Engineer: The target is a ferric uptake regulator family protein from Bacillaceae: MSTDEYLLFLKQNGYHITNQRRVLISFFCDRQDAELSAQQVIDHLKNTNKRISFDTVYKNLSLFVELGFLNCREDETTKTFSLNIVDSPVYY

The starting antibody Fv, numbered sequentially along each chain, is: VH: EVQLQQSGPELVKPGASVKISCKTSGYTFTNHNMYWVKQSLGKSLEWIGGNNFLRNIATYKQFFKGKATLTVDKSSSTAYMELRSLTSEDSAVYYCARGGRYLIYLFDFWGQGTSVTVSS VL: DIVMTQSQKFMSTSVGDRVSVTCKSSQNIDSYLAWYQQKPGQSPKALIYSASTRFSGVPDHFTGSGSGTDFTLTISNVQSADLAEYFCQQIDTDPTTFGGGTKLEIK

Modelled complex:
Amino acid sequence: MSTDEYLLFLKQNGYHITNQRRVLISFFCDRQDAELSAQQVIDHLKNTNKRISFDTVYKNLSLFVELGFLNCREDETTKTFSLNIVDSPVYY
Amino acid sequence: EVQLQQSGPELVKPGASVKISCKTSGYTFTNHNMYWVKQSLGKSLEWIGGNNFLRNIATYKQFFKGKATLTVDKSSSTAYMELRSLTSEDSAVYYCARGGRYLIYLFDFWGQGTSVTVSS
Amino acid sequence: DIVMTQSQKFMSTSVGDRVSVTCKSSQNIDSYLAWYQQKPGQSPKALIYSASTRFSGVPDHFTGSGSGTDFTLTISNVQSADLAEYFCQQIDTDPTTFGGGTKLEIK
């Protein structure tokens, strides 16, 4: 799915399209093989926006896992997030 | 295998009500919204509304507010549409249709249709 | 509401021909358009989404194209099994709306 398709889903389910949500979705869509911790995501985003809090990023990442946009995998010490590439409709 | 099985044809009198069922199988019922579509003879498809499981609400096209009531029974994976105060204009084939996982208005699976005939 | 217009209500063709079914939206919908096929006596079946992406199992002689307001479903090398009515649907803006349909007859 493209960035715009994820944003359409948010809108159609009553979520606000905040700048951080747009940036996070675009970030993962551009890095489809990436598996990143919340801190690694924040580090990339701070290059473009210095007022980003960990709590806000983490809440949005958690939301995106709940919505199925992202997968979350936990090793012994670290949670990592990656784009969930799932579900083509099947006919016959 | 995803299946949407609708209840059988209805022949009813003006002023009556009818309740159409759509029993689903082959997928997790609450992972996809359920929608209803009207097809009158010689006319196009018209979206009636649906149950949005993420938001836990029913949504309706304005014209069908007060005409249709959309409910679900999660324990039986079954959706229902009740049509009230029937007139000859309500005579149509009615479909349930499953929304796509993320393109929620993409109807990827359809029921077989339920014919409703309102006799004069 | 967004009006979806399929200007041709009927099209008649022969096996092996190429036909184009057109659909026009009353406003920009980017690529958020789906095509459905409804054979006589059957429910609609999804053919194409996002203007040009075929659903799994849809024959490759069905091709979707267009963006913005003008969209086309092209059926190359028409088969007798393609006898159906074809509907476009915009999935961009609430409420979702359908075109009036185009009935393809095969001689």

Analyst: All structures and binding effects here are computed, not measured.

Engineer: What do the heavy-chain substitutions H:R101M, H:I104L and H:D108N do?

Analyst: The modelled interaction gets much weaker, so the starting design remains the incumbent. In its CDR-H3, H:I104 rests against target F9 and Q12, H:D108 meets target Y91, and H:R101 grazes target F9 and L67. The mutant cannot be placed reliably, and the effects of removing charges and reshaping H:I104 cannot be separated.

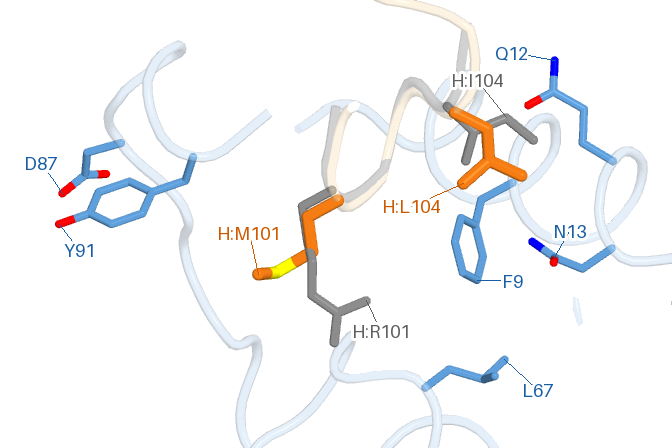
H:I104L and H:R101M near target F9, Q12 and L67, with old side chains gray, new ones orange and target residues blue. Only one of the repeated predictions is pictured each time, with dashes for its possible hydrogen bonds; only those that persist from model to model count as bonds in the text.

Engineer: And on the light chain, L:Y32F, L:F55V and L:I91D?

Analyst: They are predicted to diminish binding sharply, leaving no dependable structure. Originally, L:Y32 hydrogen-bonds to the target D4 backbone, L:F55 lies against target Y91, and the L:I91 backbone bonds to target Q12. A carboxylate replacing hydrophobic isoleucine may be costly, but that substitution is not isolated.

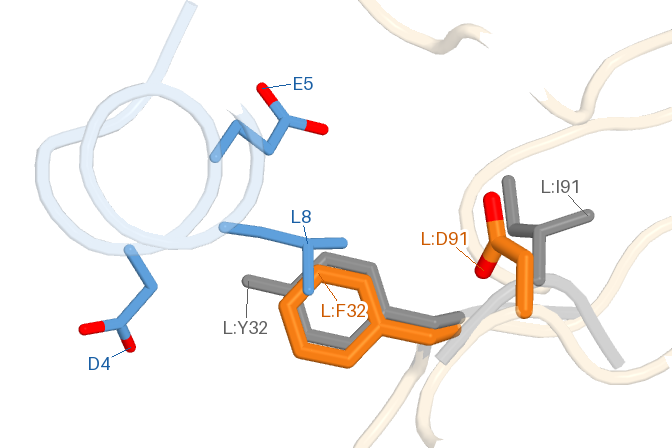
L:Y32F and L:I91D with target D4, E5 and L8.

Engineer: What about H:L103M, L:Y32D and L:F55Y?

Analyst: Predicted binding falls steeply, and the binding mode is uncertain. H:L103 only brushes the target, whereas the L:Y32 ring covers target E5 and L8. Aspartate removes that ring and puts negative charge near target D4 and E5, a plausible source of repulsion.

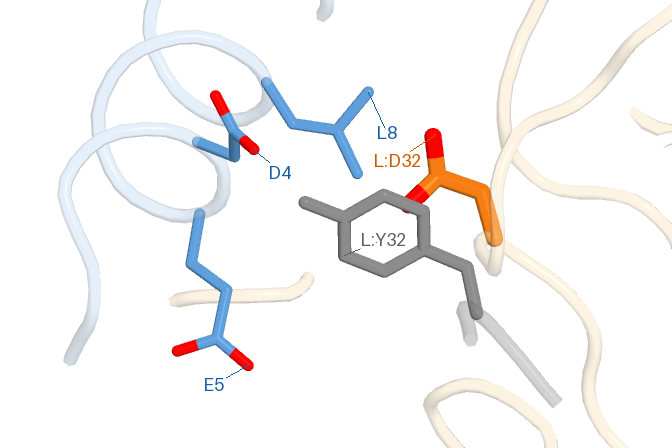
L:Y32D beside target D4, E5 and L8.

Engineer: How does H:Y102F with L:S31K fare?

Analyst: The modelled interaction gets stronger, making this mutant the incumbent. L:S31 has no lasting contact, but lysine forms a salt bridge with target E5. H:F102 gives up the hydrogen bond to the target G68 backbone, keeps target M1, F9 and F69, and adds packing against G68 and V86. Charge pairing and a more hydrophobic ring could both help, although L:D30 now approaches the similarly charged target D4.

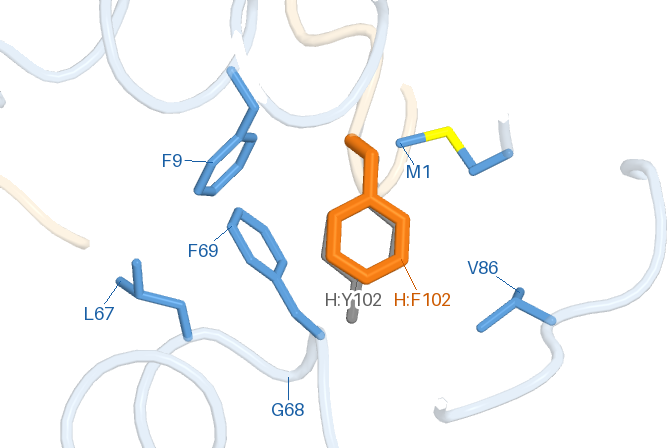
H:Y102F among target M1, F9, G68, F69 and V86.

Engineer: What happens with H:L54Q, H:I104F and L:S56V?

Analyst: Binding is predicted to be far weaker, with no trustworthy arrangement. In the incumbent, H:L54 touches target F9, N13 and L67, while L:S56 pairs backbones with target P89 and Y91. Polar glutamine may suit its hydrophobic neighbours poorly, or H:F104 may be too bulky.

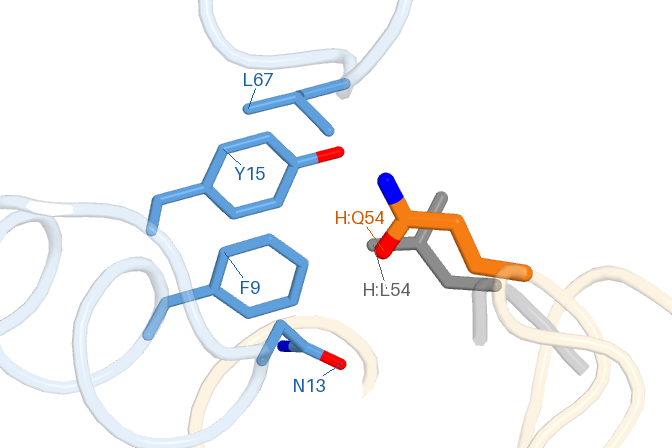
H:L54Q overlaid on the incumbent's pose, near target F9, N13 and L67.

Engineer: And H:L54V with L:T93A?

Analyst: Predicted binding is essentially unchanged, so the incumbent stays. The shorter valine in CDR-H2 keeps target N13 but loses F9 and L67, suggesting those contacts are dispensable here. L:A93, like the threonine, only skims target Q12.

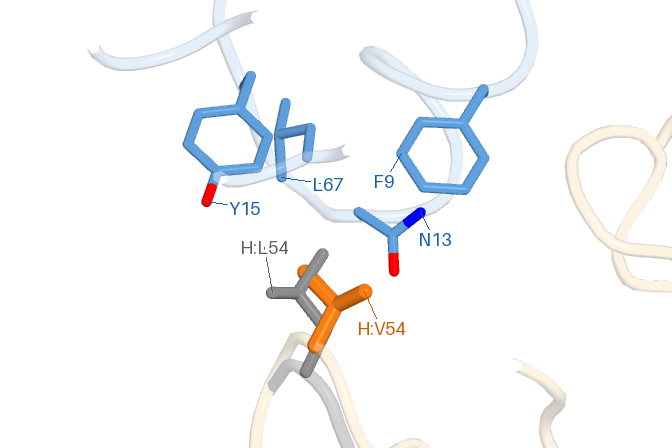
H:L54V with target F9, N13 and L67.

Engineer: What comes of H:R101K, H:F102G and L:K31S?

Analyst: The modelled interaction weakens greatly, and no reliable complex emerges. Glycine deletes the ring lying against target M1, F9 and F69, and serine cannot keep the salt bridge to target E5. Either loss could matter.

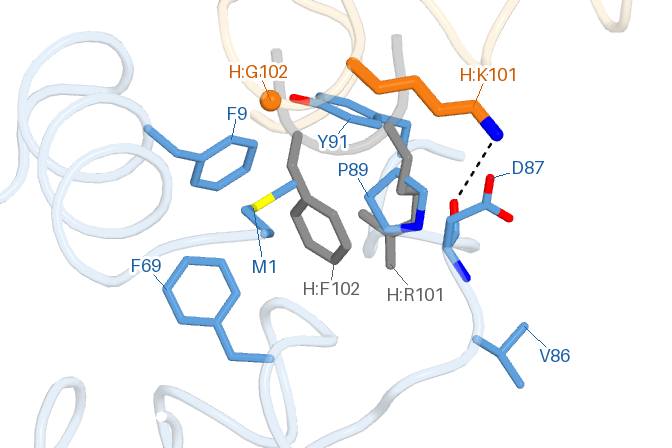
H:F102G and H:R101K near target M1, F9, F69 and D87.

Engineer: How about H:F102W, L:Y49I and L:S56V?

Analyst: Predicted binding holds level, and none is kept. Tryptophan covers much the same patch but loses target V86. Framework residue L:I49 trades a hydrogen bond to target S88 for contact with Y91, and L:V56 trades backbone pairing for contact with target Y92. These exchanges may roughly cancel.

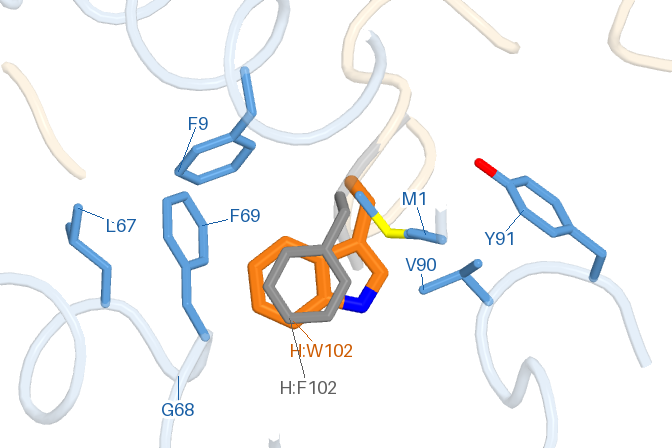
H:F102W among target M1, F9, G68 and F69.

Engineer: What do H:F109Y and L:Y32F give?

Analyst: The pair is predicted to boost binding and is carried forward. H:F109 merely grazes target V90, whereas tyrosine settles against P89 and Y92 in the target's tail. L:F32 retains target E5 and L8 and adds D4. Nearby, L:K31 gains a hydrogen bond to target S2, and L:D30 no longer sits close to target D4. Better fit at either site may explain the gain.

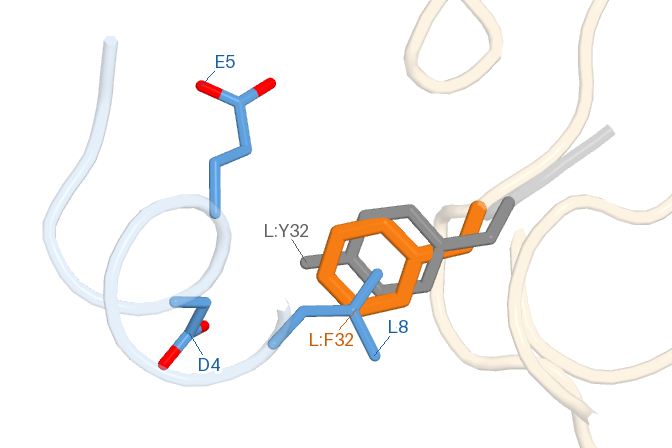
L:Y32F beside target D4, E5 and L8.

Engineer: And H:Y109S with L:F55Y?

Analyst: The modelled interaction is about as strong, and the incumbent stands. L:Y55 touches target P89 just as phenylalanine does, while H:S109 loses target P89 and Y92. The contacts do not explain why that loss is tolerated.

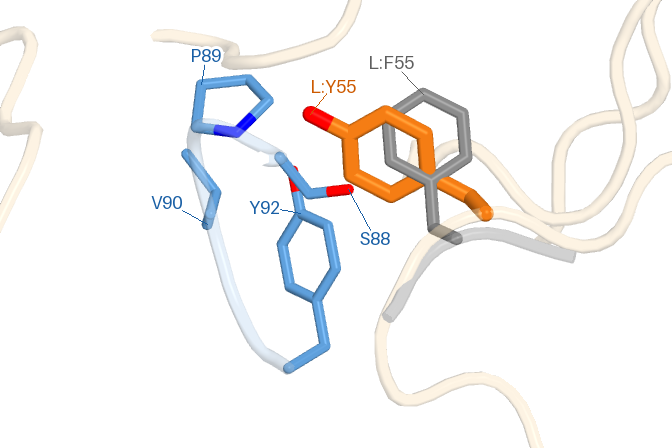
L:F55Y near target S88, P89, V90 and Y92.

Engineer: What follows from H:F102W and H:L103F?

Analyst: They are predicted to diminish binding and are dropped. Both residues gain backbone hydrogen bonds with target P89, but the antibody shifts, and L:K31 loses its bond to target S2 and its packing against E5. The larger rings may force a less favorable seating.

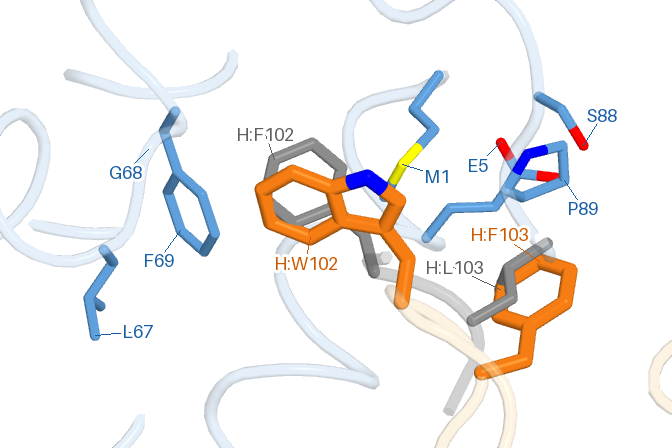
H:F102W and H:L103F with target M1, E5, F69 and P89.

Engineer: What about H:L54T, H:F102I and L:F55V?

Analyst: The modelled interaction gets stronger, and this becomes the incumbent. H:I102 keeps target M1, Y6 and F69, gives up F9, G68 and V86, and adds E5. L:V55 reaches target V90 and Y91 as well as P89, H:T54 keeps only target N13, and L:Y49 now meets target M1. Compact, branched side chains may let the surfaces fit more closely, though none earns the credit alone.

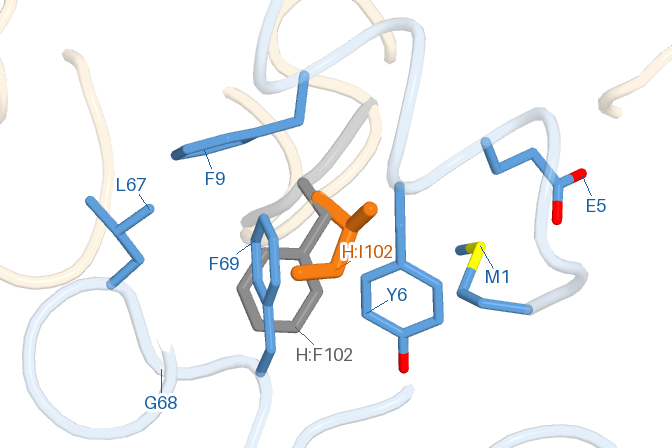
H:F102I among target M1, E5, Y6 and F69.

Engineer: How do H:L103F and L:Y49S turn out?

Analyst: Expected binding drops greatly, without a credible placement. In the incumbent, H:L103 and L:Y49 both lean on target M1, and the leucine also meets target E5. Enlarging one and shrinking the other may spoil the fit around that methionine.

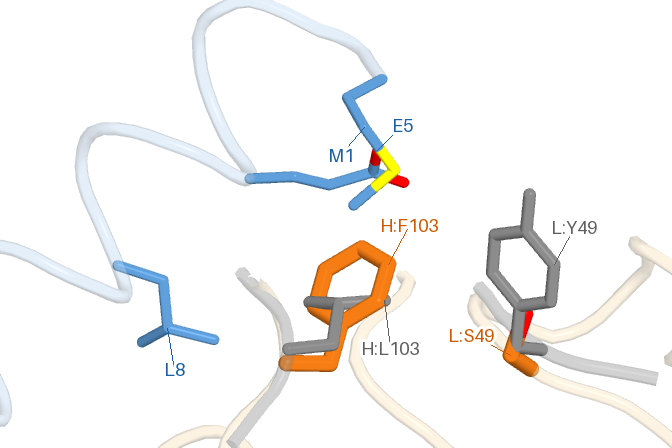
H:L103F and L:Y49S near target M1, E5 and L8.

Engineer: And H:L103E, L:K31Y and L:S50L?

Analyst: The modelled interaction gets far weaker, and its geometry is unresolved. All the replaced residues engage target E5: H:L103 by packing, L:K31 by a salt bridge and L:S50 by a hydrogen bond. Removing those polar partners while adding a nearby acid probably leaves E5 poorly matched.

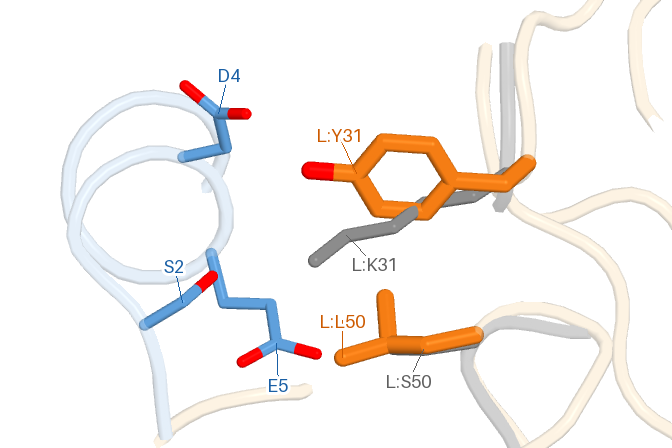
L:K31Y and L:S50L overlaid on the incumbent's pose, beside target S2, D4 and E5.

Engineer: What is the effect of H:T54L, H:I102F and L:F32Y?

Analyst: Predicted binding diminishes, so the incumbent remains. H:L54 regains target F9 and L67, and H:F102 pairs backbones with target P89. However, the antibody moves: L:Y32 retains only target L8, and H:L103 leaves target M1 and E5. Contacts at the target's N-terminal end seem to outweigh those gained.

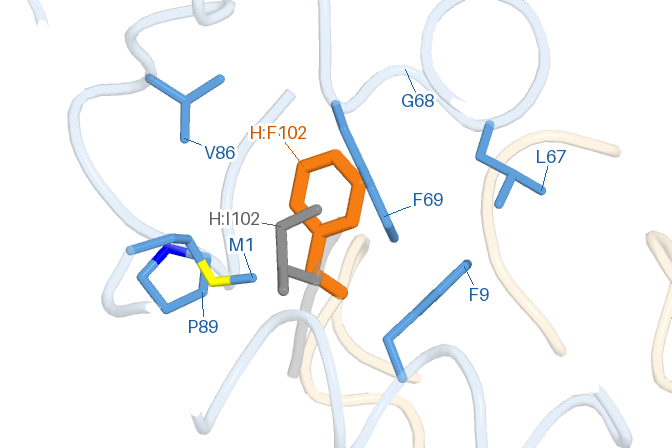
H:I102F with target M1, F9, F69 and P89.

Engineer: How about H:R55Q, H:I102V and L:V55G?

Analyst: There is little predicted change, and they are not adopted. H:Q55 adds a hydrogen bond to the target N13 backbone, H:V102 loses target F69, and L:G55 scarcely reaches the tail. H:L106, L:A46 and L:Y49 pick up target P89, perhaps compensating.

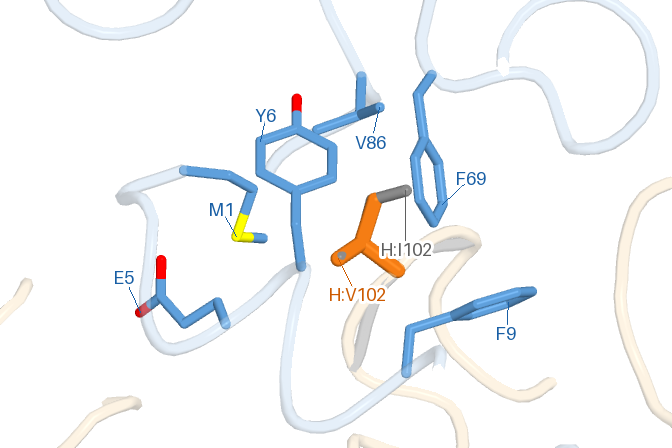
H:I102V among target M1, E5, Y6 and F69.

Engineer: Which design is best overall?

Analyst: The one carrying H:L54T, H:Y102I, H:F109Y, L:S31K, L:Y32F and L:F55V. Its interface is confidently modelled, and its predicted binding is far stronger than the starting design's. Its sequence is: VH: EVQLQQSGPELVKPGASVKISCKTSGYTFTNHNMYWVKQSLGKSLEWIGGNNFTRNIATYKQFFKGKATLTVDKSSSTAYMELRSLTSEDSAVYYCARGGRILIYLFDYWGQGTSVTVSS VL: DIVMTQSQKFMSTSVGDRVSVTCKSSQNIDKFLAWYQQKPGQSPKALIYSASTRVSGVPDHFTGSGSGTDFTLTISNVQSADLAEYFCQQIDTDPTTFGGGTKLEIK

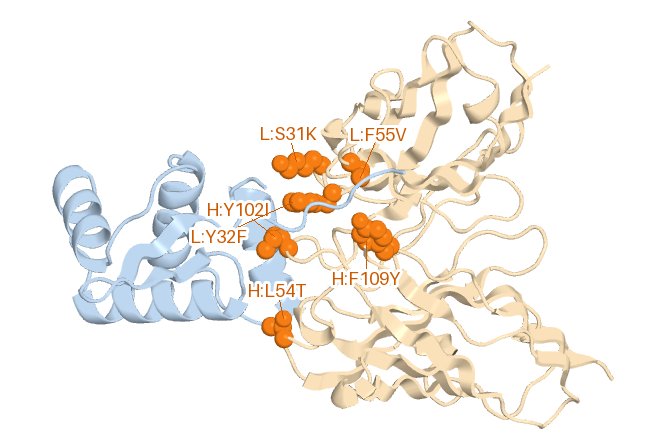
The final complex, with the target pale blue, the binder pale orange and substituted side chains as orange spheres.

Engineer: What does this target want from a binder?

Analyst: The predictions favor a close hold on its N-terminal end. Target E5 is served by a positive side chain at L:31 and a small hydrogen-bond donor at L:50, with phenylalanine at L:32 alongside. Medium-sized hydrophobic residues at H:102 to H:104 cover target M1, Y6, F9 and F69, helped at M1 by L:Y49. Further along the helix, the L:I91 and L:D92 backbones bond to target Q12, and H:N52 bonds to target N13.

The target's tail, P89 to Y92, lies against L:V55, H:Y109 and the light-chain framework, and appears more tolerant of side-chain changes. H:54 can also be small.

Because the substitutions come in groups, individual preferences are inferences. With that limit, the predictions favor avoiding new acids near target D4 and E5, loss of E5's polar partners, glycine at H:102, and bulky rings at H:103 or H:104.